Researcher: The target is RNA polymerase subunit Rpo11 from Caldiarchaeum subterraneum: MKMKILEETGDFLAISVYDVDQSILNLFTETLNSIEGVSYAGYRVEHPLTGEITVSIKVESTKITPRKAVQKALERLQETFKILDKELEVLR

The starting design is a 92-residue minibinder: MSEEERLGEIGEKALIEALKELAKEYLGEGAPEPRQQRFLFLALLLILANVPNLVEAEVDLDEENNEYVFRIVLEDEETGEEEEFTFRIKLN

Where do they meet?

Modeller: The binder's third helix lies against a largely hydrophobic surface that includes the target's Ile24, Phe28, Val70, Leu74 and Phe81. Its first strand pairs with the backbone of target Met1, Met3 and Ile5, and its second helix reaches target Gln78 and Lys82. These structures are computed, so every effect on binding is a prediction, not a measurement. Each design modifies the best binder so far, the reference, and is compared with it.

Researcher: Is binding better after leucine 48 to isoleucine and arginine 71 to lysine, or not?

Modeller: Not better; it is predicted to be unchanged. The branched Ile48 trades target Leu13 and Val70 for Ile5, while keeping target Met3 and a backbone hydrogen bond to Arg67. Binder position 71 had only a glancing contact to lose. The start remains the reference.

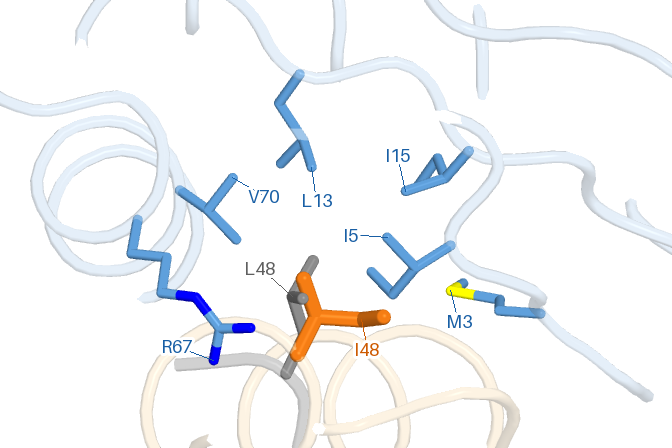
Leucine 48 to isoleucine, with the old side chain gray, the new one orange, and target residues including Met3, Ile5, Leu13 and Val70 blue. Throughout, dashed lines are the polar contacts of just the one model drawn; the text counts only contacts that most of the models share.

Researcher: Tell me whether leucine 46 to tyrosine with valine 55 to glutamate raises, lowers or preserves binding.

Modeller: Preserves it, in the prediction. Tyr46 rests against target Leu74 as leucine did. Binder position 55 bonds to target Ile5 through its backbone, which probably explains why a charged side chain is tolerated.

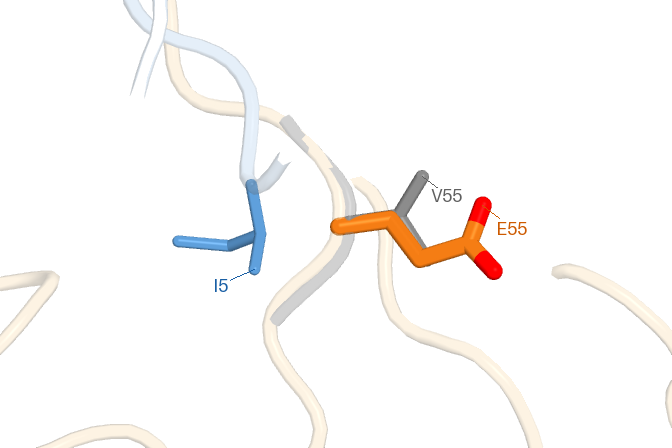
Valine 55 to glutamate, beside target Ile5.

Researcher: Do glutamine 37 to alanine, arginine 38 to lysine, phenylalanine 41 to alanine and leucine 42 to isoleucine make the association less stable?

Modeller: Yes, the modelled association is less stable. Binder Phe41 spans target Met1, Val20, Ile24, Leu25 and Phe28, whereas alanine reaches only Ile24. Lys38 loses the salt bridge to target Asp85, and Ala37 the hydrogen bonds to target Asp19 and Asp21, while Ile42 keeps most of leucine's contacts. Removing the ring plausibly leaves a hydrophobic gap, but its effect is not isolated.

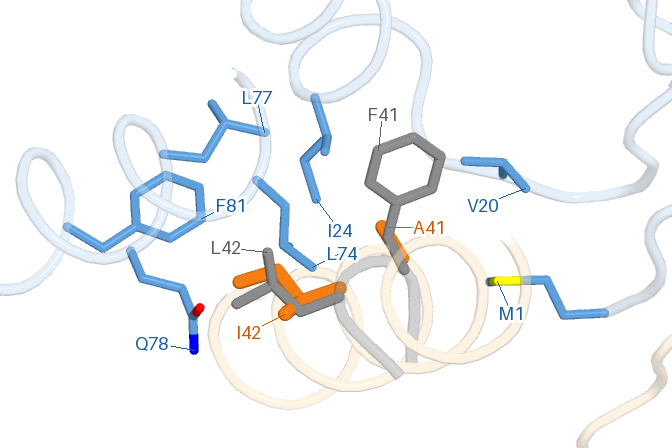
Phenylalanine 41 to alanine and leucine 42 to isoleucine, with target Val20, Ile24, Leu74 and Phe81.

Researcher: Is binding enhanced by leucine 42 to isoleucine with leucine 54 to methionine?

Modeller: No, predicted binding is essentially unaltered. Ile42 still meets target Leu74, Leu77, Gln78 and Phe81. Met54 keeps target Ile5 and adds a backbone hydrogen bond to target Arg67. Both substitutions keep hydrophobic side chains on largely hydrophobic surfaces.

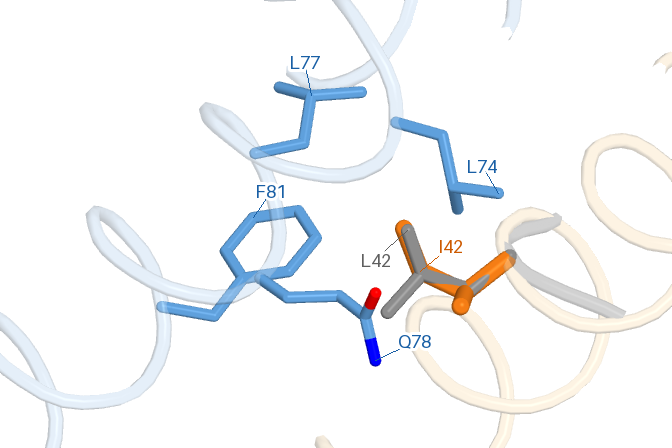
Leucine 42 to isoleucine, among target Leu74, Leu77, Gln78 and Phe81.

Researcher: Say we change leucine 42 to isoleucine, leucines 48 and 54 to phenylalanine, and glutamate 58 to glutamine. Gain, loss or no real change?

Modeller: No real change is expected. Phe48 leaves target Met3 but lies against Ile5, Leu13, Arg67 and Val70. The other substituted residues keep their partners, so there appears to be room for both rings, without a net benefit.

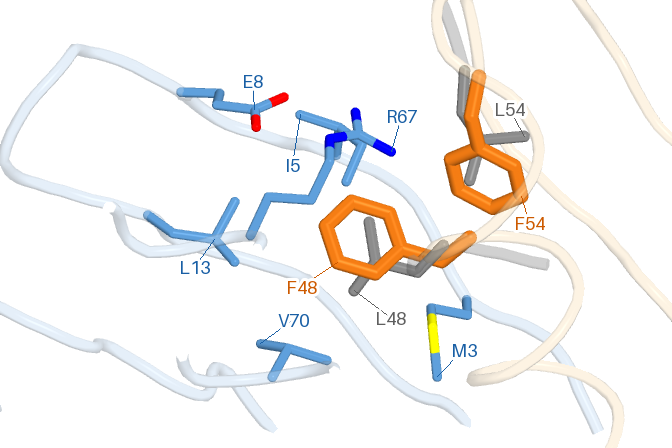
Leucines 48 and 54 to phenylalanine, near target Met3, Ile5, Leu13 and Arg67.

Researcher: Is binding better after glutamate 25 to arginine, arginine 38 to leucine, phenylalanine 41 to tyrosine and leucine 48 to glutamine?

Modeller: No, it is predicted to be far worse, and the binder shifts position. Tyr41 sits by target Leu74 and Gln78, away from phenylalanine's patch. Leu38 loses target Phe81 and Asp85, Gln48 only grazes target Gln71, and Arg25 pairs with target Asp85 instead of Lys82. Adding polar groups at hydrophobic contacts may contribute, though the shift obscures individual effects.

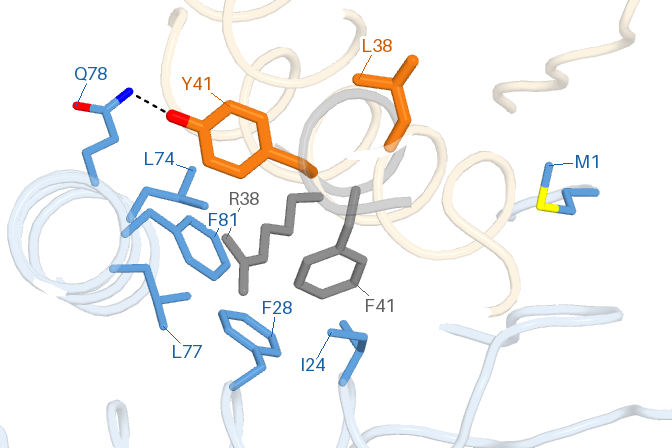
Phenylalanine 41 to tyrosine and arginine 38 to leucine, with target Ile24, Phe28, Leu74 and Phe81.

Researcher: Does tyrosine 26 to asparagine with arginine 35 to glutamine raise, lower or preserve binding?

Modeller: It raises predicted binding, and this design becomes the reference. Binder Tyr26 touched target Phe81 and hydrogen-bonded to the backbone of target Gln78, while Arg35 formed a salt bridge with target Asp85. Their smaller, neutral replacements only brush the target. The contacts do not explain the gain.

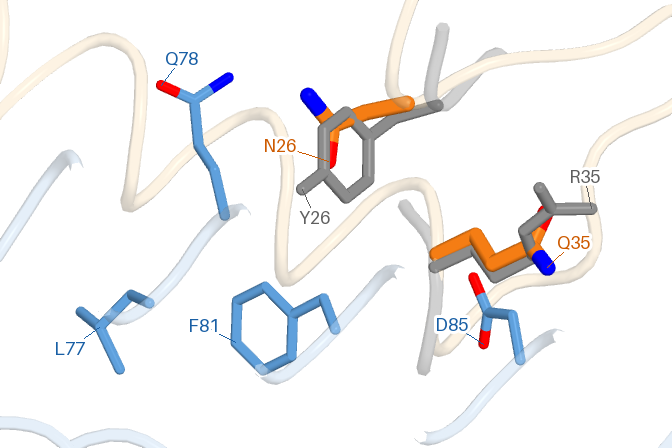
Tyrosine 26 to asparagine and arginine 35 to glutamine, near target Gln78, Phe81 and Asp85.

Researcher: With those carried forward, do leucine 22 to phenylalanine, leucine 46 to asparagine, leucine 48 to methionine and glutamate 56 to aspartate destabilize the association?

Modeller: Yes, it is computed to be much less stable. The substituted residues keep their partners, although binder Glu25 loses its salt bridge to target Lys82, and binder Asp60 its hydrogen bond to target Met1. Polar Asn46 may suit target Leu74 poorly, but the contacts hardly account for so large a loss.

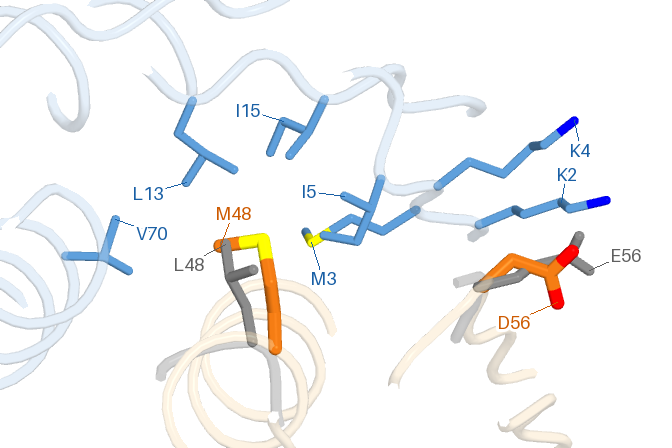
Leucine 48 to methionine and glutamate 56 to aspartate, with target Lys2, Met3, Lys4 and Leu13.

Researcher: Is binding enhanced by leucine 48 to tryptophan with leucine 54 to phenylalanine?

Modeller: No, it is diminished in the prediction. Trp48 exchanges target Met3 and Ile15 for Ile5 and Arg67, while Phe54 stays on target Ile5. An earlier design tolerated phenylalanine at both positions, so tryptophan may be too bulky here.

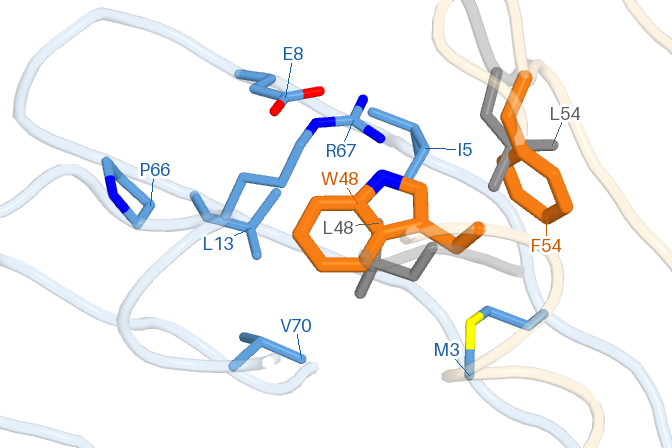
Leucine 48 to tryptophan and leucine 54 to phenylalanine, near target Ile5, Leu13, Arg67 and Val70.

Researcher: Suppose we change leucine 42 to methionine and leucine 91 to valine. Gain, loss or neither?

Modeller: Neither is predicted. Flexible, hydrophobic Met42 keeps target Leu74 and Phe81 and trades Leu77 for Gln78. Binder position 91 makes no lasting contact with either side chain.

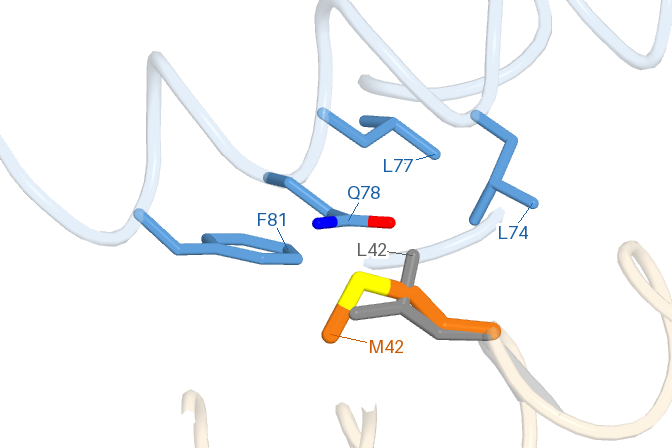
Leucine 42 to methionine, among target Leu74, Leu77, Gln78 and Phe81.

Researcher: Is binding better after arginine 38 to tryptophan, valine 51 to tyrosine, leucine 54 to glutamate and alanine 57 to glutamine, or not?

Modeller: Not. It is predicted to be far worse, and the binder cannot be placed reliably, so its new contacts are unknown. Tryptophan cannot replace arginine's salt bridge to target Asp85, and glutamate is an unlikely partner for target Ile5, but either explanation is conjecture.

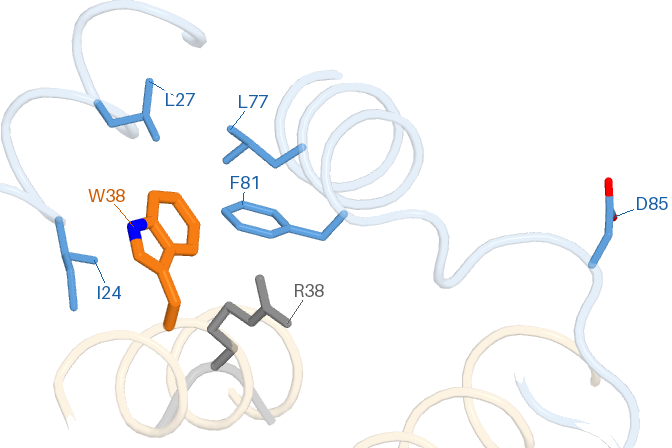
Arginine 38 to tryptophan, with target Ile24, Phe81 and Asp85.

Researcher: Tell me whether arginine 38 to glutamate with leucine 54 to phenylalanine raises, lowers or preserves binding.

Modeller: Lowers it, as modelled. Glu38 still touches target Phe81 but loses the salt bridge to target Asp85, whose negative charge it now shares. Phe54 keeps target Ile5 and was tolerated in one earlier combination, making the charge reversal the likelier cause.

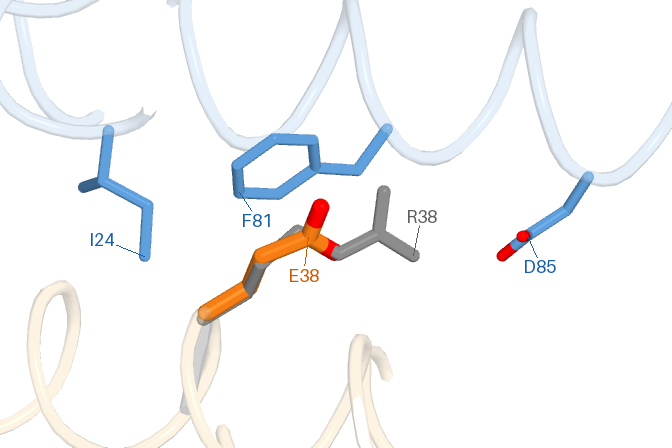
Arginine 38 to glutamate, near target Ile24, Phe81 and Asp85.

Researcher: Do glutamate 25 to histidine, leucine 45 to phenylalanine, leucine 46 to isoleucine and glutamate 56 to lysine make the complex less stable?

Modeller: Yes, predicted stability falls. Phe45 gains target Met3, Ile15 and Val17 but loses Val70, and Ile46 keeps target Leu74. His25 loses the salt bridge to target Lys82, Lys56 leaves target Lys2, and binder Arg38 no longer pairs with target Asp85. Lost charge pairing may outweigh the ring's wider reach.

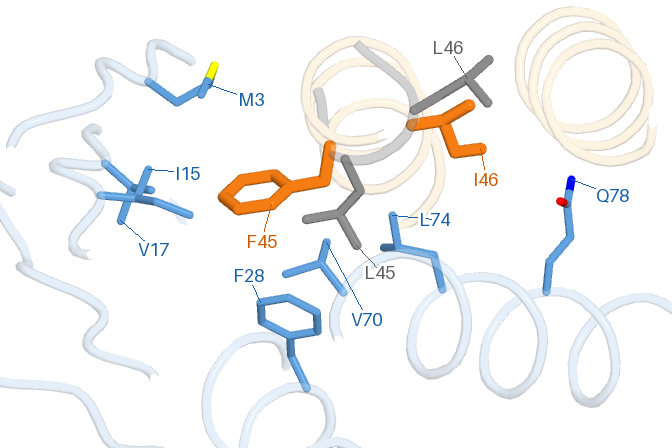
Leucine 45 to phenylalanine and leucine 46 to isoleucine, with target Ile15, Val17, Phe28 and Leu74.

Researcher: Is binding enhanced by leucine 42 to proline with alanine 57 to proline?

Modeller: No, it is expected to be greatly diminished, and no dependable arrangement emerges. Binder Leu42 met target Leu74, Leu77 and Phe81 from a helix, and Ala57 paired with the backbone of target Met3. Proline lacks a backbone amide hydrogen, so it could disrupt both helix and strand pairing.

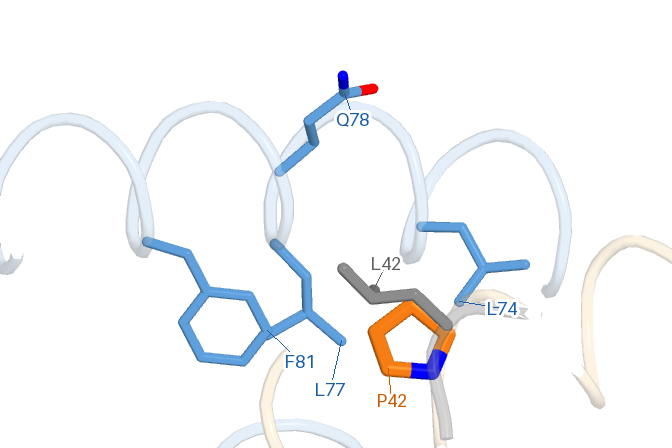
Leucine 42 to proline, with target Leu74, Leu77, Gln78 and Phe81.

Researcher: Say we change arginine 38 to lysine and valine 55 to proline. Gain, loss or no real change?

Modeller: A predicted loss. Lys38 keeps target Phe81 but misses Asp85, suggesting that arginine's reach matters as well as its charge. Pro55 retains a backbone bond to target Ile5, but neighbouring binder Leu54 loses contact with that residue. Either substitution could be responsible.

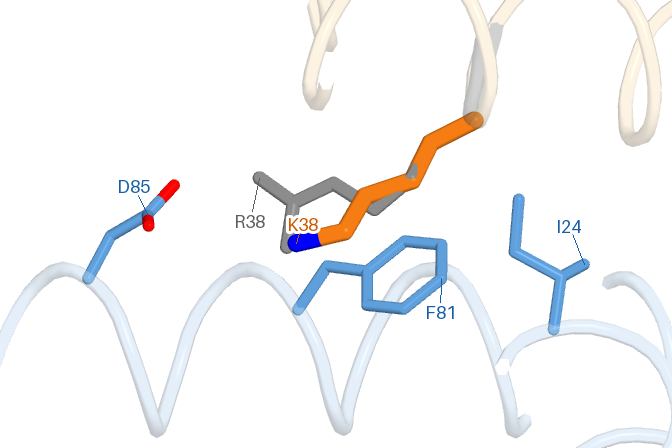
Arginine 38 to lysine, near target Ile24, Phe81 and Asp85.

Researcher: Is binding better after leucine 44 to lysine and leucine 48 to valine?

Modeller: No, it is computed to be worse. Lys44 loses target Lys2 and brings a charge beside target Met1 and Met3. The shorter Val48 no longer reaches target Leu13 or Ile15. Both plausibly cover this hydrophobic surface less well.

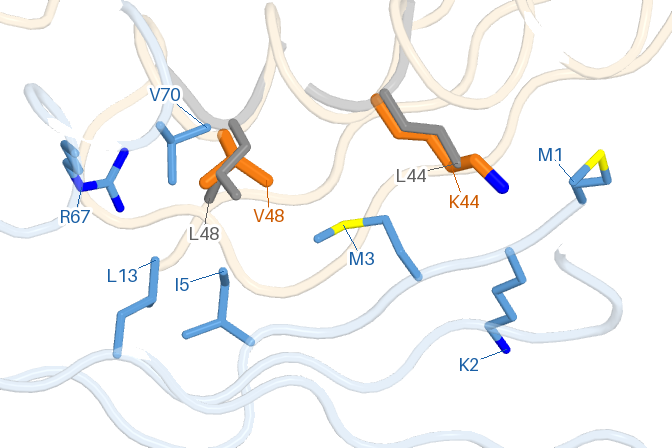
Leucine 48 to valine and leucine 44 to lysine, with target Met1, Met3, Leu13 and Val70.

Researcher: Do leucine 22 to alanine, leucines 40 and 45 to serine, and leucine 54 to histidine raise, lower or preserve binding?

Modeller: They lower predicted binding. Ala22 loses target Gln78, and Ser45 keeps target Leu74 but loses Phe28 and Val70. Ser40 and His54 still touch target Met1 and Ile5, respectively. Together, these smaller or more polar residues probably bury less hydrophobic surface.

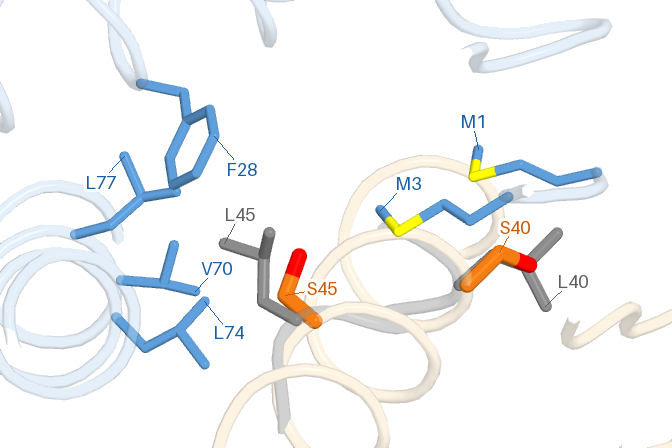
Leucines 40 and 45 to serine, with target Met1, Phe28, Val70 and Leu74.

Researcher: Do leucines 40 and 42 to methionine, alanine 49 to valine and leucine 91 to valine make the association less stable?

Modeller: No, it is predicted to be more stable, and this becomes the reference. Met40 stays on target Met1, while the larger Val49 keeps target Gln71 and adds Val70. Met42 again trades target Leu77 for Gln78. The substitutions at 42 and 91 were neutral as a pair, which points to 40, 49 or both. Valine may fill space that alanine left open.

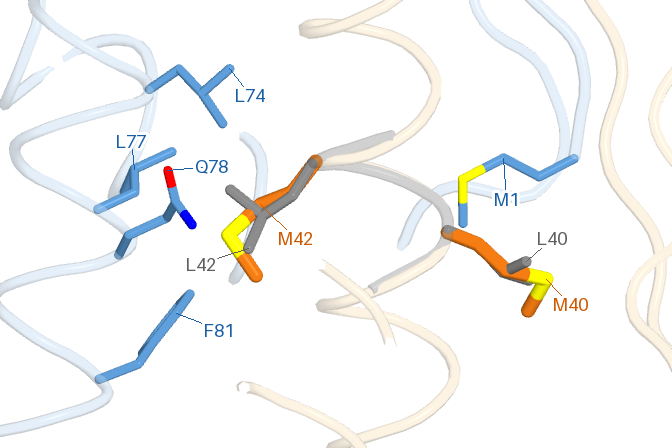
Leucines 40 and 42 to methionine, with target Met1, Leu74, Gln78 and Phe81.

Researcher: Is binding enhanced by changing the binder's methionine 1 to asparagine and glutamine 37 to alanine?

Modeller: No, it is essentially unaltered in the prediction. Binder position 1 has no persistent contact, and Gln37 only skims target Met1, Asp19, Asp21 and Ile24 in this reference. Alanine still grazes target Met1 and Ile24, so little seems lost.

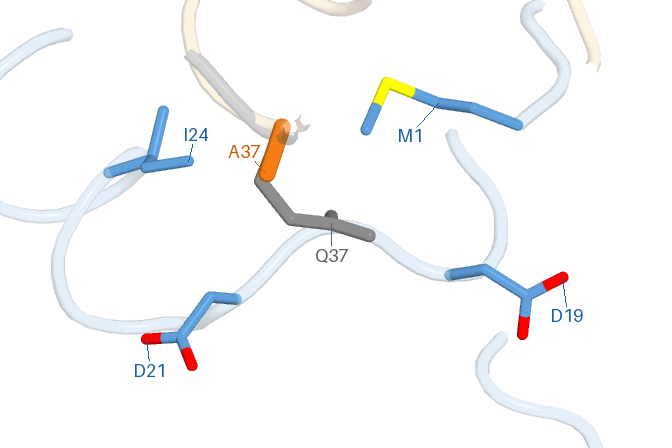
Glutamine 37 to alanine, near target Met1, Asp19, Asp21 and Ile24.

Researcher: Which design is best overall?

Modeller: The predictions favor the one combining tyrosine 26 to asparagine, arginine 35 to glutamine, leucines 40 and 42 to methionine, alanine 49 to valine and leucine 91 to valine. Its interface is confidently modelled, and it is predicted to bind better than the start: MSEEERLGEIGEKALIEALKELAKENLGEGAPEPQQQRFMFMALLLILVNVPNLVEAEVDLDEENNEYVFRIVLEDEETGEEEEFTFRIKVN

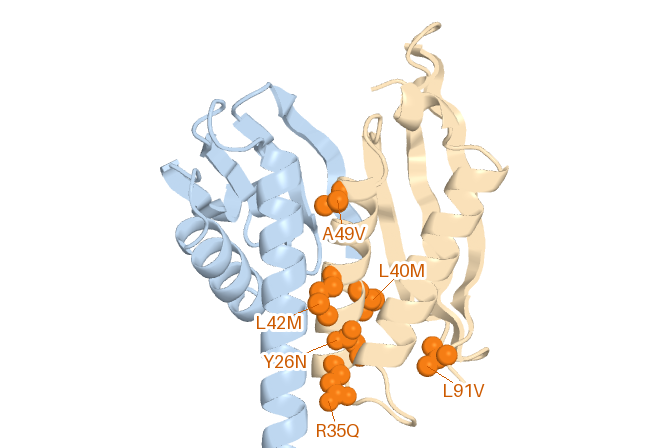
The final complex, with the target pale blue, the binder pale orange, and side chains that differ from the start as orange spheres.

Researcher: What does this target want from a binder?

Modeller: The predictions favor a hydrophobic helix face, though most evidence comes from combined substitutions. On the binder, that means phenylalanine at 41, leucine at 44 and 45, and leucine, isoleucine or methionine at 42. Position 48 accepts leucine, isoleucine or phenylalanine, and the best design has methionine at 40 and valine at 49. At the edge, they favor binder Arg38 paired with target Asp85 and binder Glu25 with target Lys82, alongside smaller neutral residues at 26 and 35. Binder positions 55, 57 and 59 supply the backbone pairing with the target's first strand.

The predictions argue against small or polar residues on the hydrophobic face, tryptophan at 48, replacing the binder's Arg38, and proline in the contacting helix or strand. Extra contacts alone do not ensure better predicted binding.